Biochemist: The target is a hemerythrin-like metal-binding protein from Geobacteraceae: METSSATFTPTALHPHDEPRQCDSRYRSIIGRLNQMLDKLRRQPGCDLSGELDQLVTATLTHIGPEESFMALVAFPGAREHRLCHESISIDTAKLRYRLEMGKGALADEVEQIRALWLEHIEVHDRLFEAFLTSRG

The starting minibinder is: SAEERVRKARKTARVALRGIRRAKARGEVDEAAIAFTIFYLSSILEGVGEDGERVLREFLEKLSEILTSQ

Predicted complex (target, then binder):
Amino acid sequence: METSSATFTPTALHPHDEPRQCDSRYRSIIGRLNQMLDKLRRQPGCDLSGELDQLVTATLTHIGPEESFMALVAFPGAREHRLCHESISIDTAKLRYRLEMGKGALADEVEQIRALWLEHIEVHDRLFEAFLTSRG
Amino acid sequence: SAEERVRKARKTARVALRGIRRAKARGEVDEAAIAFTIFYLSSILEGVGEDGERVLREFLEKLSEILTSQ
């Protein structure tokens, strides 16, 4: 029957290649997600455990210190920003659990995590940037 | 533009330094917050060149003064 999950690259639908002022902060994370998706398209069912471990490390080294910085400057939107971080963390943990159970990664799961990171950049980080520039 | 990014970085640095001074006065300086501040400023200033390096150096000097003051 019809399957649409492998018929096109997600890069054509996402502006992840466009340079932005703040995008350098996430270049490693988005790059890792793109590499995972590319590998899955070439080899569905490949073992991404190592790539995911690196993604988890990069994620944790980013979101924790960012939340600490938001507290340092008393950002009023910190709670909403943390909810986005929680969504990223939950979906990343679900994928990790799936790989630990030997089930393999699905491109849709990786694409969902990538979409949450793009939302983080496009919505939540812009609000934080606006706060920092308005108070400085 | 490079000038706009320098202005953003300077504004951000001022907000961060006020927060760091407040945290220092309370004995609550958070090293992770400071590390992220440096990372954040560096990302704004990526590719700006000498003007960006000067902004970051000035921030680090003020940070050092705060952290070593009595």
């Amino acid at each position: 029957m019809e399957t649409s999950s492998a018929t096109f690259t997600p890069t054509a639908l996402h502006p992840h290649d466009e340079p932005r002022q703040c995008d350098s902060r996430y270049r490693s994370i988005i790059g890792r997600l793109n590499q995972m998706l590319d590998k899955l398209r070439r080899q569905p069912g490949c073992d991404l455990s190592g790539e995911l471990d690196q993604l988890v490390t990069a994620t944790l080294t980013h979101i924790g210190p960012e939340e600490s910085f938001m507290a340092l400057v008393a950002f009023p939107g910190a709670r909403e920003h943390r909810l986005c971080h929680e969504s990223i963390s939950i979906d990343t943990a679900k994928l990790r659990y799936r790989l630990e159970m030997g089930k393999g990664a699905l491109a849709d799961e990786v694409e969902q995590i990538r979409a949450l990171w793009l939302e983080h950049i496009e919505v939540h980080d812009r609000l934080f940037e606006a706060f920092l520039t308005s108070r400085g | 533009s490079a000038e706009e990014r320098v202005r953003k970085a300077r504004k951000t640095a001022r907000v961060a330094l006020r927060g760091i001074r407040r945290a220092k006065a309370r004995g609550e300086v958070d090293e992770a917050a400071i590390a992220f501040t440096i990372f954040y400023l560096s990302s704004i200033l990526e590719g700006v060149g000498e003007d960006g390096e000067r902004v970051l150096r000035e921030f680090l000097e003020k940070l050092s003064e705060i952290l070593t003051s009595q």

All structures and binding outcomes here are predicted, not measured.

Does A16L+E46Y in the binder improve binding?

Structural biologist: A16 grazes target F69, L72 and V73, while E46 forms a salt bridge with target R27. No, a large regression is predicted. No reliable pose emerges; crowding, the lost charge pair or both could be responsible.

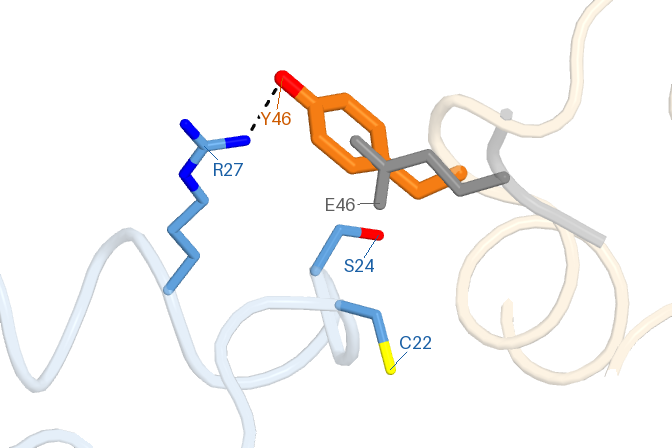
E46Y beside target C22, S24 and R27, with the old side chain gray, the new orange and target residues blue. The close-ups each come from a single predicted structure, whose polar contacts are dashed; the text counts only contacts that most of the models share.

Biochemist: Is R5E+F36I a stronger binder, a weaker one, or unchanged?

Structural biologist: R5 has no steady partner; F36 rests against target H62, P65, E66 and F69. Much weaker, by prediction. The binder cannot be placed confidently, perhaps because the broad aromatic ring is gone, though the charge reversal may contribute.

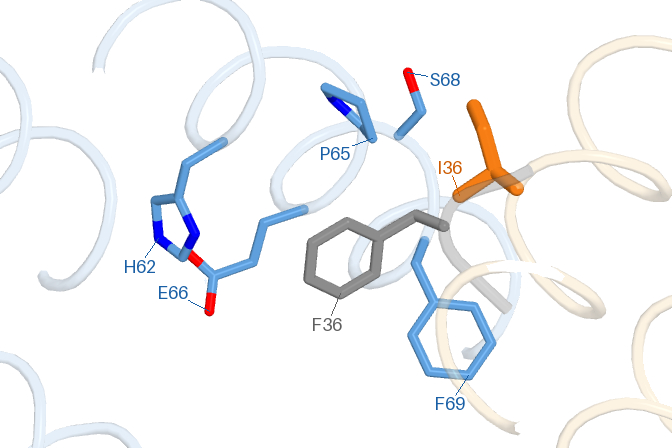
F36I with target H62, P65, E66 and F69.

Biochemist: What happens to binding with R14Y?

Structural biologist: R14 only brushes target G136. Predicted binding decreases. Tyrosine lies against G136, but binder R18 loses its hydrogen bond to the backbone of target R135, apparently a poor trade.

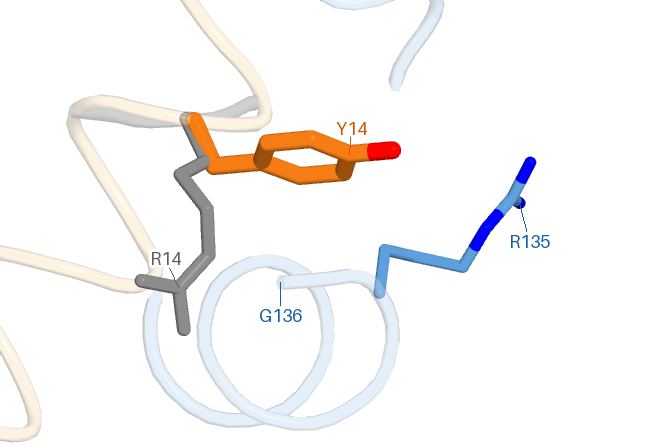
R14Y near target R135 and G136.

Biochemist: Is S43W an improvement?

Structural biologist: S43 sits against target R25. No, a predicted regression. Tryptophan reaches target R20 and D23 instead, suggesting it is too bulky for serine's place.

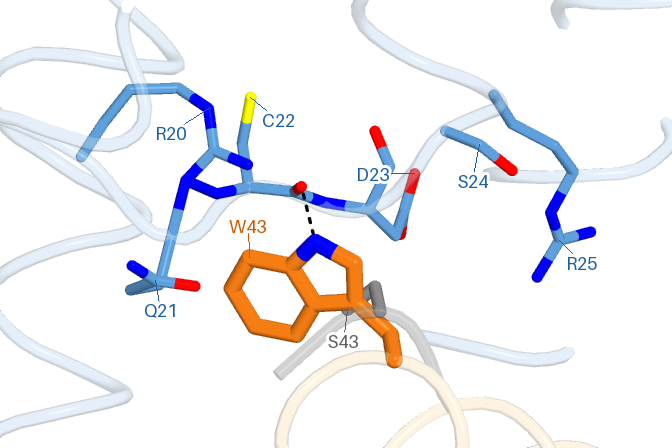
S43W with target R20, D23 and R25.

Biochemist: How would you classify A32V: stronger, weaker or unchanged?

Structural biologist: A32, on the binder's second helix, touches target P65. Stronger in the prediction, so this becomes the parent sequence. Valine keeps that contact, plausibly covering more of the nonpolar proline ring. Binder R14 now meets target G136 and binder Y40 hydrogen-bonds to target R25, although binder D30 loses its bond to target S68.

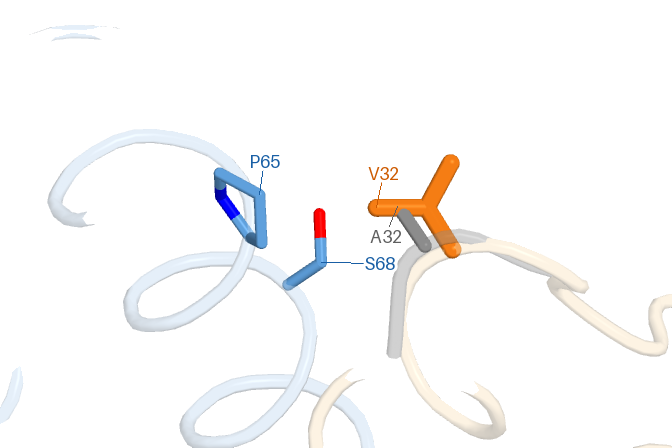
A32V beside target P65 and S68.

Biochemist: Suppose I20M+S43P goes in. What happens?

Structural biologist: I20 contacts target L72; S43 touches and hydrogen-bonds to target R25. Predicted binding falls sharply, with no dependable pose. Proline removes the hydroxyl and may distort the second helix, but methionine's share is unknown.

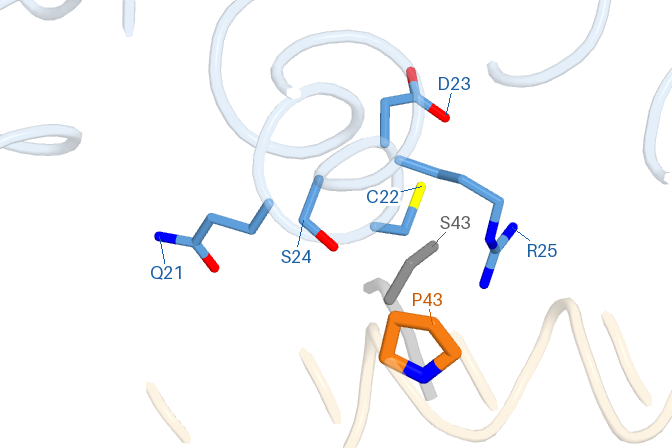
S43P near target D23, S24 and R25.

Biochemist: Does F36N+S43W improve on the parent sequence?

Structural biologist: F36 covers the target patch around P65 and F69, and S43 bonds to target R25. No, a large computed regression. Placement is uncertain; losing aromatic packing probably compounds a tryptophan replacement already unfavorable alone.

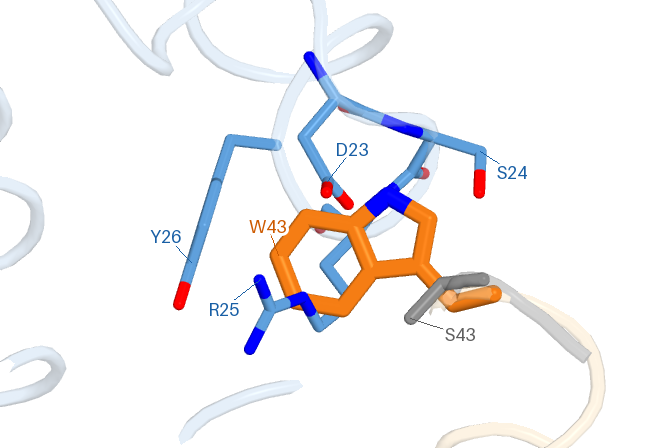
S43W overlaid on the earlier design's pose, with target D23, S24, R25 and Y26.

Biochemist: Stronger, weaker or no change for R5Q+A33R?

Structural biologist: R5 lacks a lasting contact, while A33 nestles against target S68 and L72. Much weaker, as modelled. No convincing complex forms, possibly because a long, charged arginine cannot fit alanine's space, though this design doesn't separate the replacements.

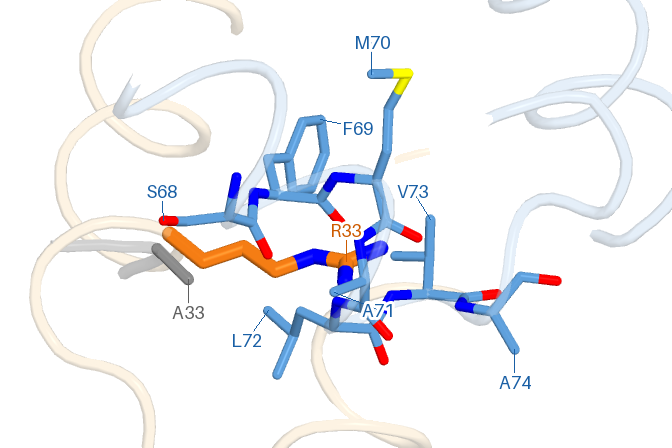
A33R overlaid on the earlier design's pose, with target S68, F69 and L72.

Biochemist: What does I44T do to binding?

Structural biologist: I44 has no consistent contact with the target. Predicted binding stays put. Threonine makes none either, which may explain the tolerance. Binder S43 gains a hydrogen bond to target S24, but the replacement isn't kept.

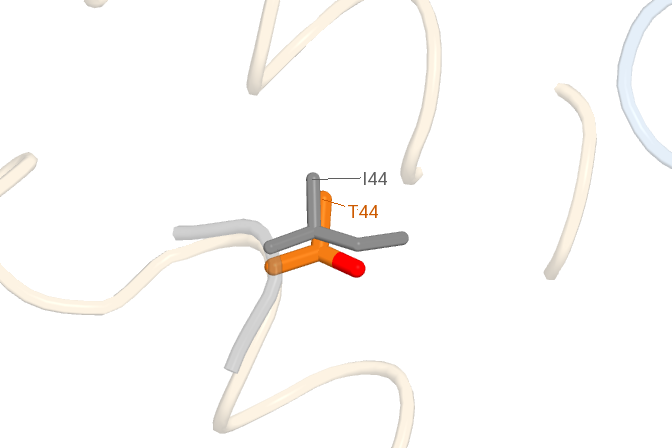
I44T, with no target residue close enough to draw.

Biochemist: Is R5Q alone an improvement?

Structural biologist: R5, on the first helix, has no regular target partner. No, a predicted regression. Glutamine has none either, so the contacts don't explain this one.

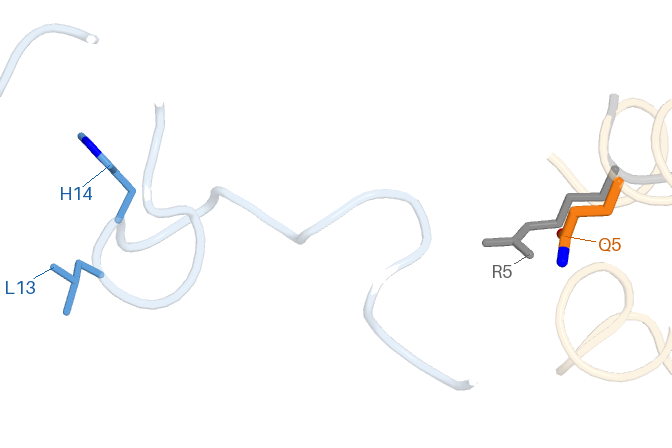
R5Q with target L13 and H14.

Biochemist: Where does G19L+F36N fall: stronger, weaker or unchanged?

Structural biologist: G19 just reaches target L72; F36 spans target H62, P65, E66 and F69. Much weaker, by prediction. Without a trustworthy pose, I can only infer that leucine crowds the interface or polar asparagine substitutes poorly for the ring.

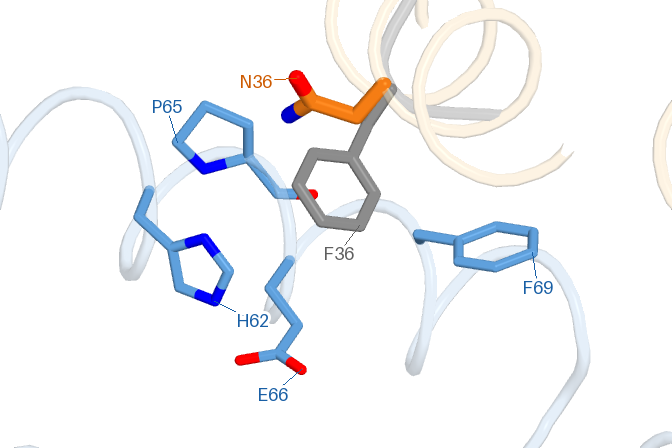
F36N overlaid on the earlier design's pose, with target H62, P65, E66 and F69.

Biochemist: If A35D+T37A is introduced, what happens?

Structural biologist: A35 makes no sustained contact, and T37 leans on target F69. Predicted binding increases, and both replacements join A32V in the parent sequence. D35 finds no partner, A37 still touches F69, and binder A16 now settles against that ring too. The smaller alanine may allow a closer fit, but neither replacement appears alone.

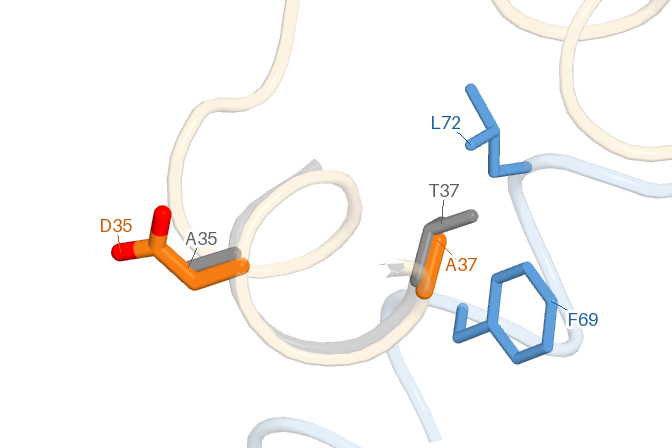
A35D+T37A with target F69 and L72.

Biochemist: Does A16L alone improve binding?

Structural biologist: A16 now rests on target F69. No, a large predicted regression. Leucine keeps that contact and binder F36 gains target R25, but binder F36, Y40 and S43 lose target H62, F128 and R25, respectively. The extra bulk probably shifts the second helix out of position.

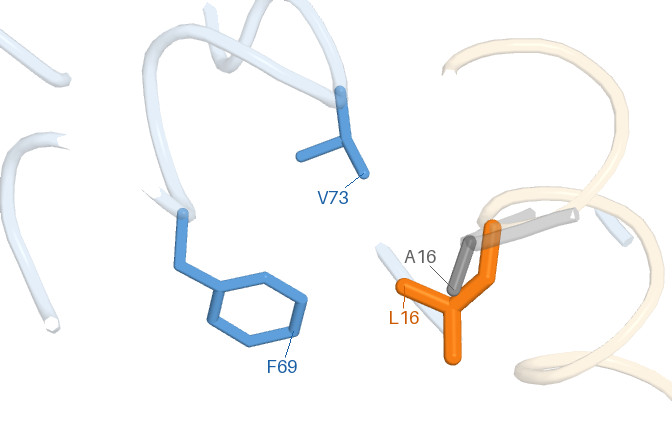
A16L beside target F69 and V73.

Biochemist: Is R22Q stronger, weaker or the same?

Structural biologist: R22 skims target L72 and V73. Essentially no change is predicted, so the parent sequence stays. Glutamine holds no steady contact, suggesting those glancing touches contribute little.

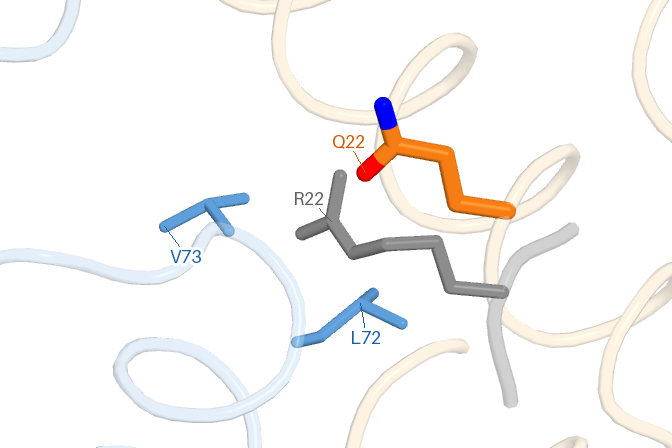
R22Q near target L72 and V73.

Biochemist: What becomes of binding with V15I+A37I?

Structural biologist: V15 fits against target V73, L132 and R135, and A37 against target F69. Computed binding decreases. Both isoleucines keep those partners, and binder S43 bonds to target S24. However, binder R18 loses its hydrogen bond to target R135, and binder I20 and Y40 leave target L72 and F128, respectively. Added volume at either position may push neighbors away.

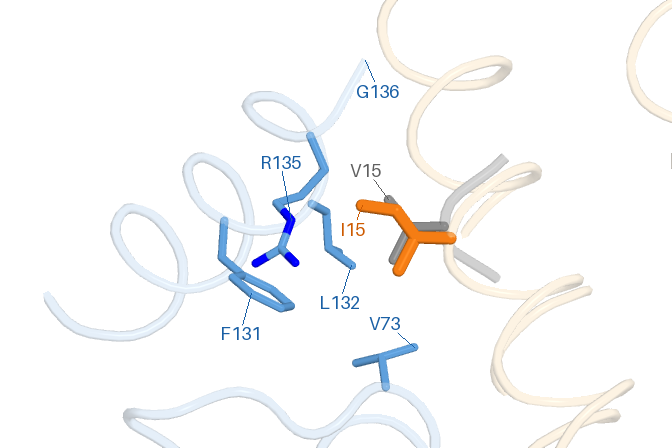
V15I with target V73, L132 and R135.

Biochemist: Does R5Q+K8A represent an improvement?

Structural biologist: R5 has no steady partner; K8 touches target T133 and forms a salt bridge with target E129. No, predicted binding is neither better nor worse, and the parent sequence stays. Q5 remains unpartnered and A8 merely grazes T133. Binder Y40 and S43 lose target R25, and binder E46 its bond to target S24. The contacts don't explain why this costs so little.

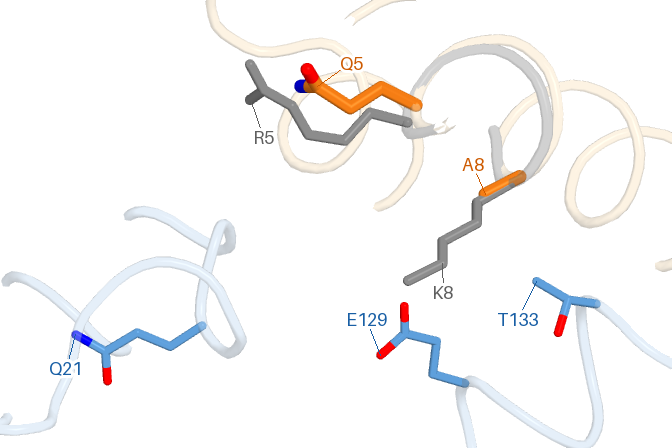
R5Q+K8A with target Q21, E129 and T133.

Biochemist: Sort A37Y for me: stronger, weaker or unchanged?

Structural biologist: A37 abuts target F69. Much weaker, as predicted. Tyrosine still touches F69, but binder Y40 loses target F69 and R25, and binder F36 trades target H62 for R25. Binder A33 gains F69 and binder S43 bonds to the backbone of target C22. The large ring seems to displace better packing.

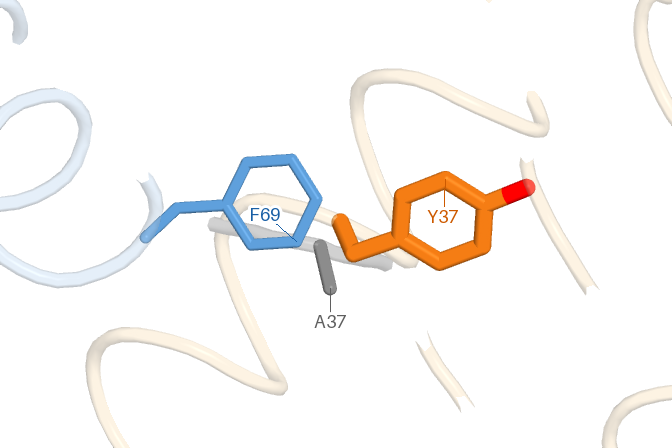
A37Y beside target F69.

Biochemist: What happens with R22W+F36N?

Structural biologist: R22 lightly touches target L72 and V73; F36 covers target H62, P65, E66 and F69. Predicted binding drops steeply. Tryptophan finds no stable partner, and asparagine retains only P65 and F69. Binder Y40 and S43 also lose target R25, and binder E46 its bond to target S24. The missing phenyl ring is a likely cause, although F36 is never replaced alone.

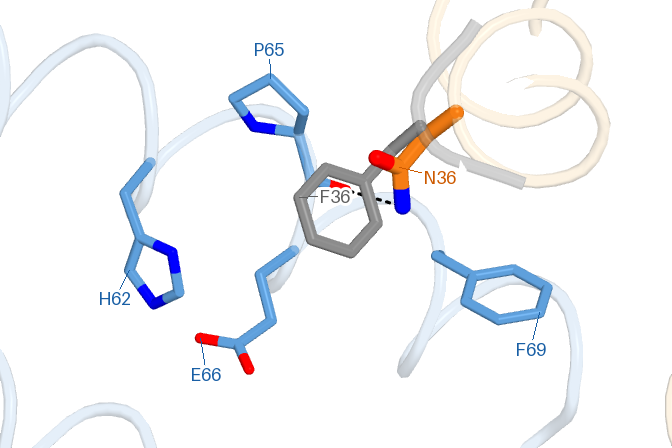
F36N with target H62, P65, E66 and F69.

Biochemist: Which design comes out best overall?

Structural biologist: A32V+A35D+T37A, which has a confidently modelled interface and is predicted to bind far better than the start: SAEERVRKARKTARVALRGIRRAKARGEVDEVAIDFAIFYLSSILEGVGEDGERVLREFLEKLSEILTSQ

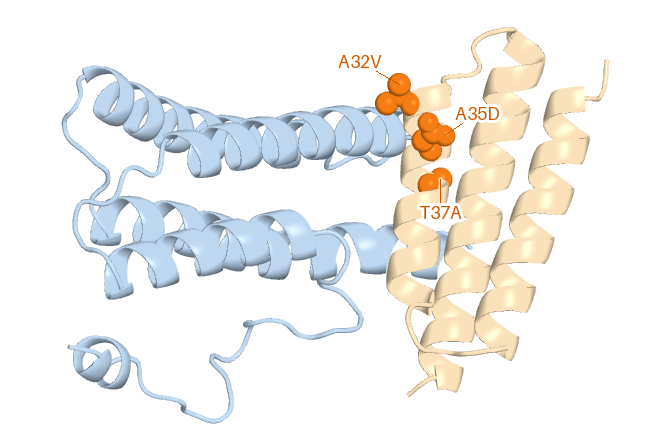
The final complex, with the target pale blue, the binder pale orange and the side chains of A32V+A35D+T37A as orange spheres.

Biochemist: So what does this target want from a binder?

Structural biologist: The predictions favor a close, largely nonpolar fit around target F69. Binder aromatics F36 and Y40 appear to carry it, with F36 extending to target H62, P65 and E66, and Y40 to target R25, F128 and L132. Small side chains suit binder positions 16 and 37, and probably 33, while valine is favored over alanine at 32, against target P65. Binder V15 and I20 add aliphatic contacts with target V73 and L72.

Around that center, the favored design keeps binder R18 bonded to the backbone of target R135, a small serine at binder 43 beside target R25, and binder E46 paired with target R27. Binder positions 22 and 44, and possibly 8, look more tolerant. The predictions argue against bulk at binder 16, 37 or 43, tyrosine at 14 and, on the evidence of paired replacements only, arginine at 33, proline at 43 or losing the ring at 36.